The target is an archaeal Mut7-C RNAse domain-containing protein: MKFVVDGMLGKLTRWLRLAGQNVVYLGDLEVSTETEDKALIRLAEKEDRILLTRDLELHRKAIRCRIKSIYVENEDIAKQLAEISKQIDETIHIDLWNSRCPLCNGRLDSVGKLAVKNEVPQKTFKKHERFWKCTKCNKIYWAGSHWENIAKTSERYERLMEDPSC

The starting design is an 86-residue minibinder: MDYEKLIKRLKAFLKDGSLESKELVIEFLDNKGADIMGLDPEEIEDAKKSVKKAGNKELYKKYQRPMYWYLRYAKRKLKEQKEKQQ

Here is the predicted structure of the unmutated complex.
Amino acid sequence: MKFVVDGMLGKLTRWLRLAGQNVVYLGDLEVSTETEDKALIRLAEKEDRILLTRDLELHRKAIRCRIKSIYVENEDIAKQLAEISKQIDETIHIDLWNSRCPLCNGRLDSVGKLAVKNEVPQKTFKKHERFWKCTKCNKIYWAGSHWENIAKTSERYERLMEDPSC
Amino acid sequence: MDYEKLIKRLKAFLKDGSLESKELVIEFLDNKGADIMGLDPEEIEDAKKSVKKAGNKELYKKYQRPMYWYLRYAKRKLKEQKEKQQ
């Protein structure tokens, strides 16, 4: 799915990108603070993105502009994902095999360990066996606790979506 | 939390990179750095080290946008507190 996300939701942005979603984050835009709301709404319309916002007035403005907008109230990631899925009536497809760069939204490609020997700290190179490289900004990533947390969060999200009481 | 005091400090920072900017940015990183900027605990500690070395102009440039959204959050929380007290 394609999202645009307000400046309060940096944690959700990183999570969605690592889970395989195409997310434009306000912090990545070169706009003034005075024009940020207009930029979010314009980008949502121009690129057919769902706006994710924790600001109720921005949400109401977006609805008046006929933009798909989700008002995100929860602070827990799994609950936020369930809230979004219920409002759009769609399950967010979590694709850990096709992660996006948490910093720039570029695609991550798996790379061979030897290819990164001179691009990461020697301690990191010796400690880790699996590496990914962003095709847009060239940052290198390796497996760590962040990926384990994403998997656990995904399981909690799936359980919340299976709740028959809802 | 004293959101009236926090709001005054955030407004001063956003206007011109006020005095005591390092203290405010460190408090922000400890309270909302994870939620607003997506930082993990290690990244928060690294950012705090960088803040201690930075000049006010550099801090303003880097933290202006996160602080603007933190101000919006604080204003909403203050409004909620006043409504609950009625």

The target site combines a loop at G7 and M8, basic K11 and R14, the stretch from Y25 to T33, and acidic E36, D37, D55 and E75. The binder approaches mainly with helices 2 and 4, and all mutations are in the binder. Every structure and binding effect here comes from computation rather than experiment. Each variant is made from the incumbent, the best design so far.

## Variant 1

Does combining I to M at position 36, L to K at 39 and R to Q at 65 outperform the starting design?

Prediction: No, it underperforms badly. Binder R65 bonded to target E36 and the backbone of L26, G27, L29 and V31. Binder I36 made backbone bonds to target G10 and Y25, while binder L39 grazed target R14. No reliable complex emerges, leaving the cause unresolved.

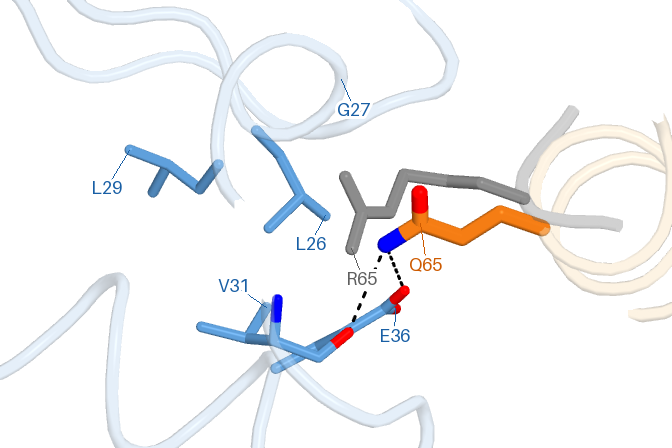
R to Q at 65 (old side chain gray, new orange) beside target L26, G27, L29, V31 and E36 (blue). Only one of the repeated predictions is pictured each time, with dashes for its possible hydrogen bonds; the discussion ignores those that don't recur across predictions.

## Variant 2

Do A to W at position 34, Y to S at 68 and W to K at 69 make a poorer binder?

Prediction: Yes, much poorer, with no dependable placement. In helix 4, binder W69 rested on target G7, M8 and L26, among others, and binder Y68 on target T33 and E36. Removing both rings plausibly empties this patch.

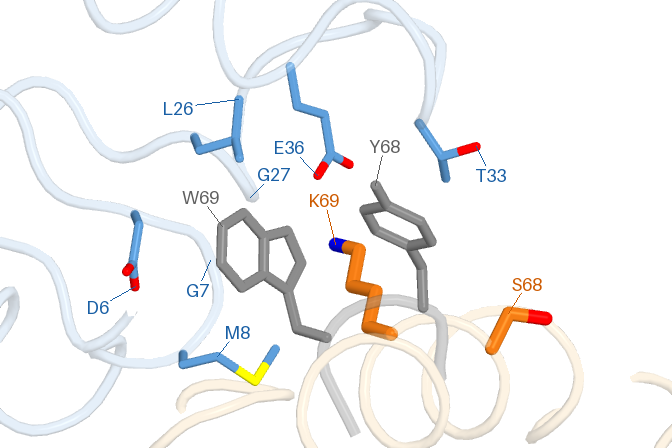
W to K at 69 and Y to S at 68 near target M8, L26, T33 and E36.

## Variant 3

How does N to G at position 31 change binding?

Prediction: It boosts binding, and this variant becomes the incumbent. Neither residue at this helix 2 position steadily touches the target. Binder W69 gains packing against target E36, and binder Y73 against target M8, suggesting an indirect effect.

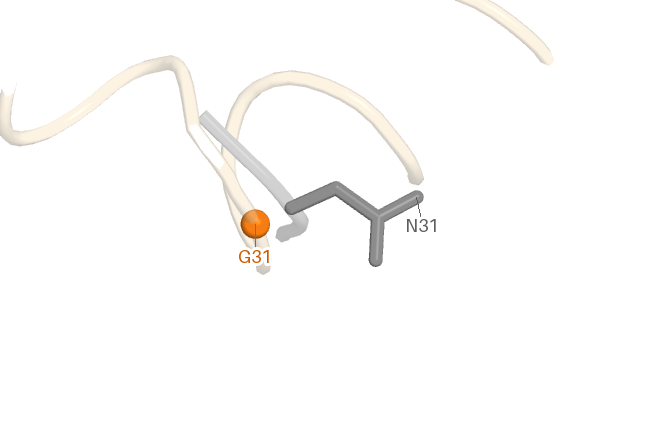
N to G at 31, with no target residue close enough to draw.

## Variant 4

Might G to W at position 38, R to Y at 65 and K to N at 77 weaken binding?

Prediction: Yes, greatly, leaving no trustworthy complex. The backbone of binder G38, in a loop, bonded to target R14, and tryptophan may not fit there. Losing binder R65's bonds could also matter; its K77 had no lasting contact.

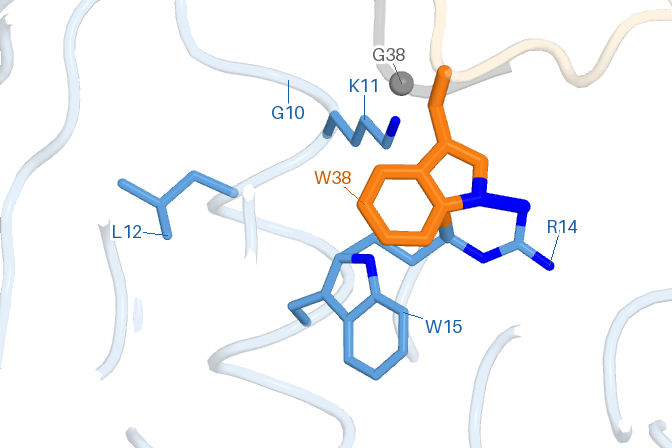
G to W at 38 near target G10, K11, R14 and W15.

## Variant 5

Do A to W at position 34, Y to T at 68 and W to S at 69 improve, impair or maintain binding?

Prediction: They likely impair it. Binder W34 gains packing on target K11, and binder T68 still meets target T33. At 69, however, serine reaches only target G7, giving up tryptophan's broad packing and hydrogen bond to target E36, probably the main cost.

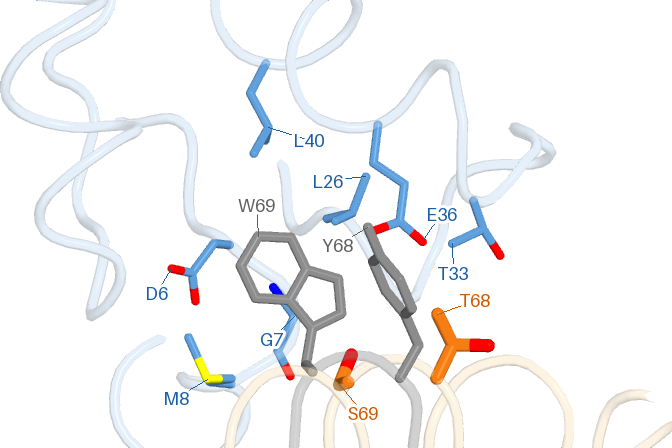
W to S at 69 and Y to T at 68 near target G7, L26, T33 and E36.

## Variant 6

Would A to R at position 34, R to Q at 65 and Y to Q at 68 alter binding?

Prediction: Essentially no, so the incumbent stays. Binder Q65 loses arginine's bonding network, Q68 hydrogen-bonds to target T33, and position 34 still only brushes target K11. The network therefore seems dispensable, unless the other mutations compensate.

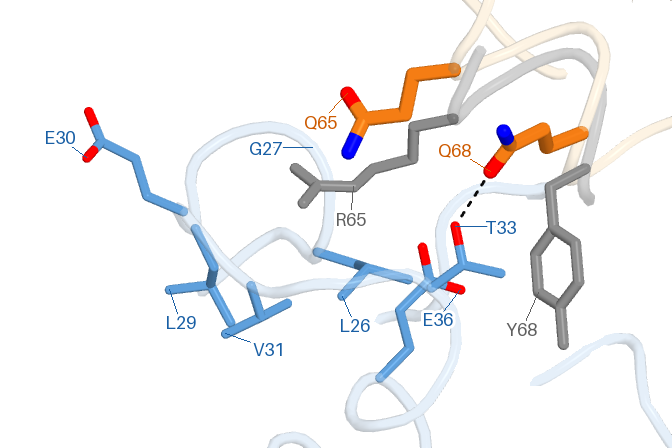
R to Q at 65 and Y to Q at 68 near target G27, T33 and E36.

## Variant 7

Is it correct that R to D at position 65 outperforms the incumbent?

Prediction: No, it underperforms. The hydrogen bonds to the target backbone disappear, and a negative charge replaces the salt bridge beside target E36. Since neutral glutamine can be tolerated, repulsion is the likely problem.

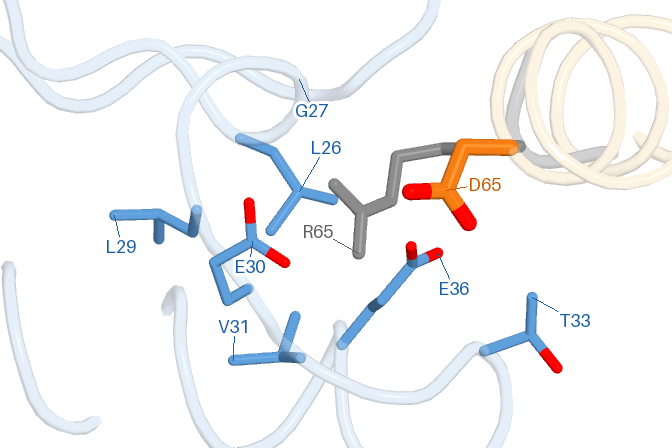
R to D at 65 near target L26, L29, V31 and E36.

## Variant 8

Is the variant with D to S at position 35, M to L at 37 and E to G at 43 a poorer binder?

Prediction: Yes, poorer. Binder positions 35 and 43 lose salt bridges to target K11 and R14, respectively, although serine keeps the backbone bonds. Position 37 remains marginal. Leaving the target's basic helix without acidic partners may explain the decline.

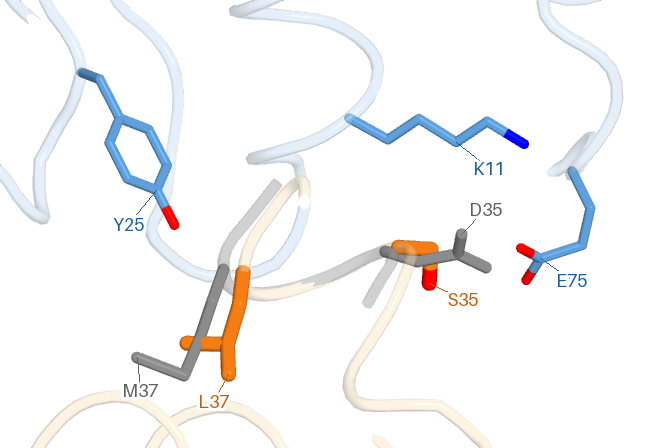
D to S at 35 and M to L at 37 near target K11, Y25 and E75.

## Variant 9

Briefly, how do E to D at position 20, I to Q at 36 and R to K at 72 affect binding?

Prediction: They boost it, and all three carry forward. Binder K72 keeps the salt bridge to target D55 and trades another, to D37, for packing on M8. Binder Q36 retains target M8 and G10 but loses Y25; position 20 has no steady partner. These mixed changes do not clearly explain the gain.

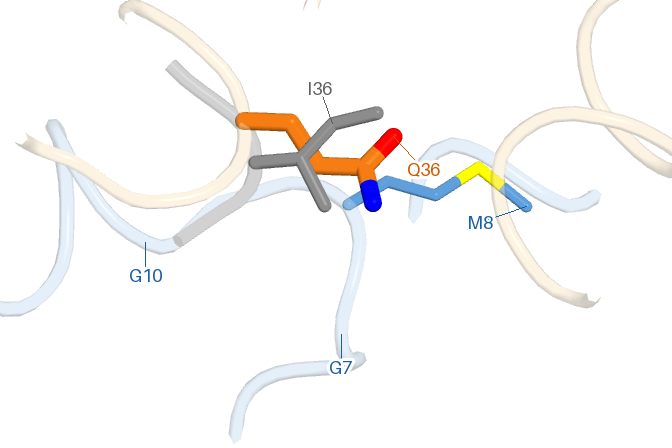
I to Q at 36 near target G7, M8 and G10.

## Variant 10

Could L to V at position 24, Y to Q at 68 and K to R at 72 make a weaker binder?

Prediction: Not weaker, just about equivalent, and the incumbent stays. The binder shifts: position 72 leaves target M8 and D55 for Y71 and E73, and position 68 leaves target T33. Position 24 stays out of contact. Gains apparently balance losses.

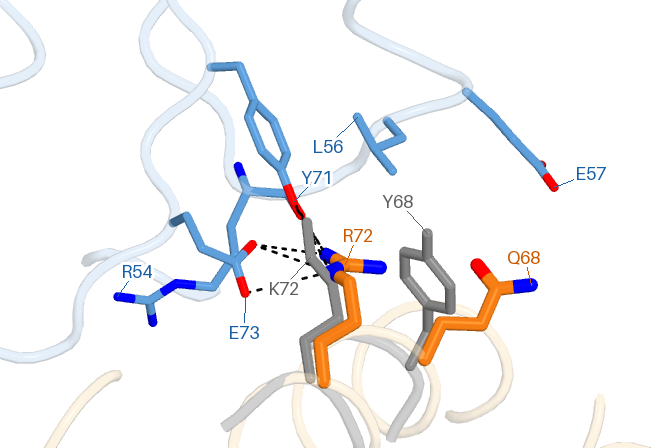
K to R at 72 and Y to Q at 68 near target E57, Y71 and E73, with the old binder overlaid on the new pose.

## Variant 11

Should Y to Q at position 68, W to K at 69 and Y to I at 73 improve, impair or maintain binding?

Prediction: They likely impair it severely, and no credible docking remains. Binder Y73 touched the target only lightly, and glutamine at 68 was tolerated before. Suspicion falls on losing binder W69, whose flat ring covered target G7, L26 and G27.

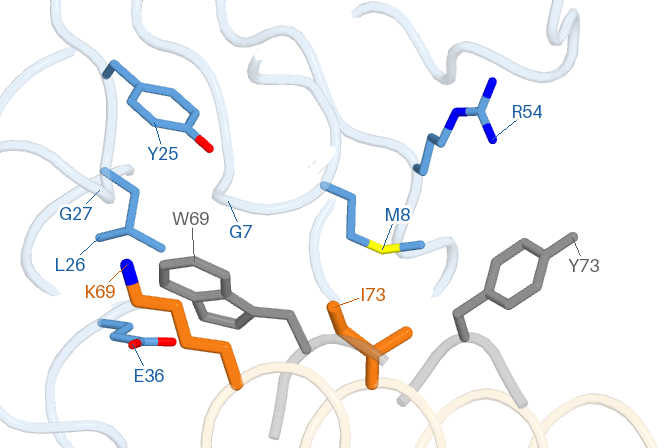
W to K at 69 and Y to I at 73 near target G7, M8, L26 and E36.

## Variant 12

Would Q to L at position 36, E to L at 43 and Y to P at 68 make the design bind differently?

Prediction: Yes, far more weakly. Position 36 loses packing on target M8, position 43 its salt bridge to target R14, and position 68 its contact with target T33. Proline may also distort helix 4, but these effects cannot be separated.

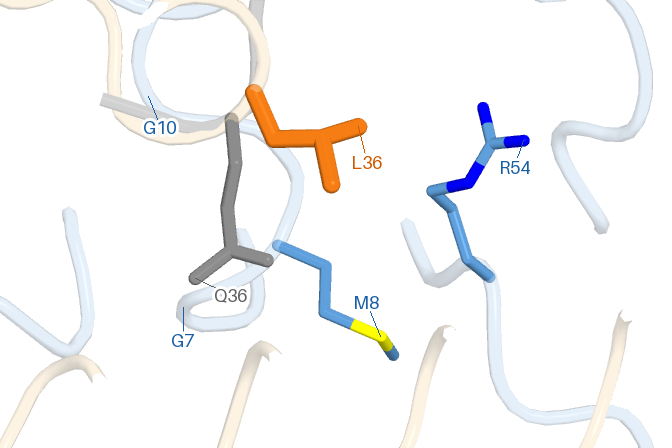
Q to L at 36 near target G7, M8, G10 and R54.

## Variant 13

Does E to D at position 23 outperform the incumbent?

Prediction: No, it is on par and is not kept. This helix 2 side chain shortens but retains its charge, with no steady target contact before or after.

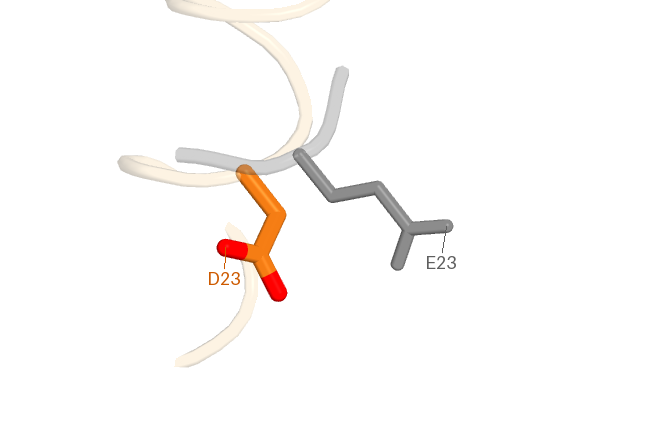
E to D at 23, with no target residue near enough to show.

## Variant 14

Do Q to E at position 36, W to N at 69 and E to Y at 80 give a poorer binder?

Prediction: Yes, far poorer, without a convincing complex. Asparagine probably cannot replace tryptophan's packing, and position 36 brings charge to where glutamine lay against target M8. Removing binder E80's like charge near target E73 does not rescue the variant.

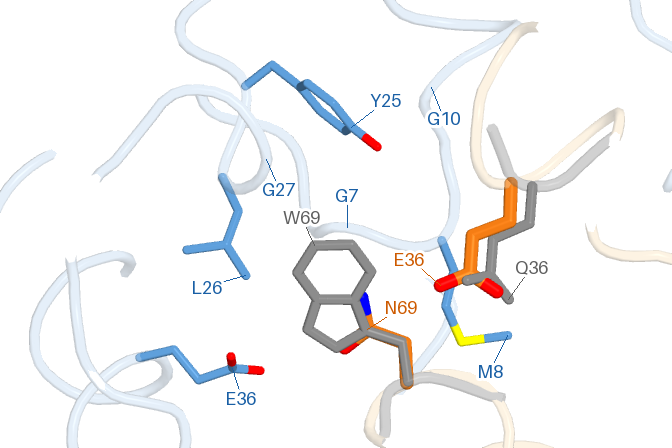
Q to E at 36 and W to N at 69 near target G7, M8, G10 and L26.

## Variant 15

What do Q to F at position 36, Y to H at 68 and K to R at 82 do to binding?

Prediction: They boost it, giving a new incumbent. Binder F36 keeps target M8 and G10 and restores the backbone bond to Y25. Binder H68 still meets target T33, and position 82 remains uninvolved. Binder D35 and Y73 gain bonds to target R54 and E75, respectively. An aromatic ring plausibly suits methionine, although no mutation is isolated.

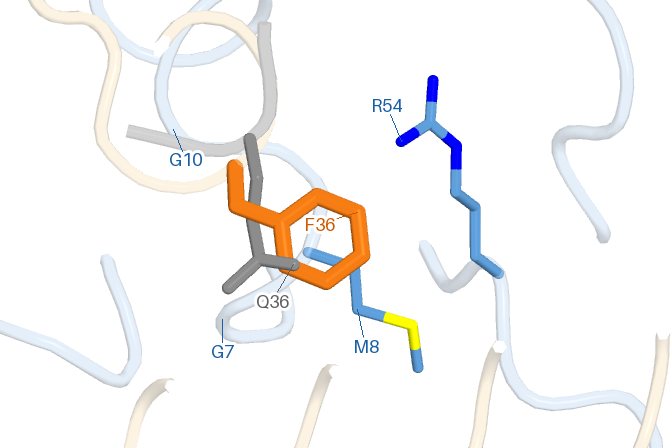
Q to F at 36 near target G7, M8, G10 and R54.

## Variant 16

Might A to G at position 34, H to Q at 68 and W to Y at 69 weaken binding?

Prediction: Yes, greatly. Positions 34 and 68 keep their contacts. Binder Y69 retains target G7 and L26 but loses G27 and E36, suggesting that an aromatic ring alone is insufficient. Glycine might also loosen helix 2.

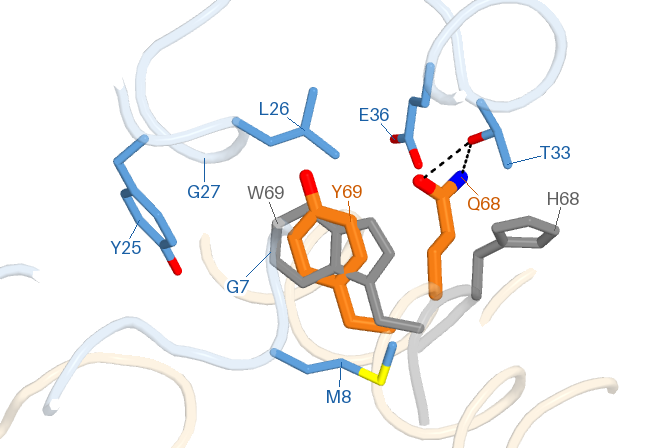
W to Y at 69 and H to Q at 68 near target G7, L26, T33 and E36.

## Variant 17

Does K to V at position 72 improve, impair or maintain binding?

Prediction: It likely maintains it, and the incumbent stays. Lysine's salt bridges to target D37 and D55 give way to valine packing on target M8 and D55, apparently a fair exchange.

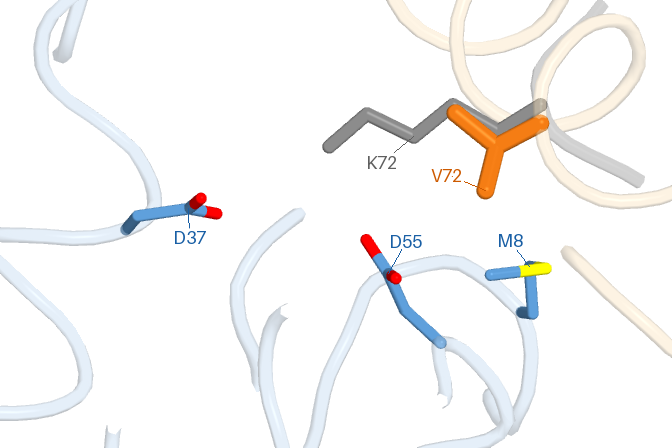
K to V at 72 near target M8, D37 and D55.

## What the target wants

Variant 15 is the best overall, predicted to bind far better than the start: MDYEKLIKRLKAFLKDGSLDSKELVIEFLDGKGADFMGLDPEEIEDAKKSVKKAGNKELYKKYQRPMHWYLKYAKRKLKEQREKQQ

It carries D20, G31, F36, H68, K72 and R82, and its interface is modelled with confidence.

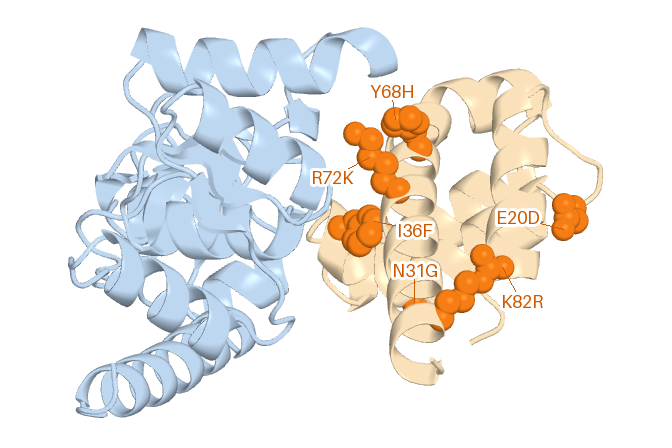
The final complex, with the target pale blue, the binder pale orange and side chains differing from the start as orange spheres.

The predictions favor tryptophan at binder position 69, packed against target G7, L26 and G27 and hydrogen-bonded to E36. Every variant replacing it fares worse, though each includes other mutations. They also favor backbone bonds from positions 35, 36 and 38 to target K11, G10 and R14, with position 36 packing on target M8, as phenylalanine does. Acidic side chains at 35 and 43 appear to suit the target's basic residues, and glycine at 31 seems to help indirectly.

Position 68 accepts tyrosine, histidine or glutamine, and position 72 a basic side chain or valine. Position 65 suits arginine and can tolerate glutamine. The predictions argue against aspartate at 65, beside target E36, and less certainly against bulk at 38 or proline at 68.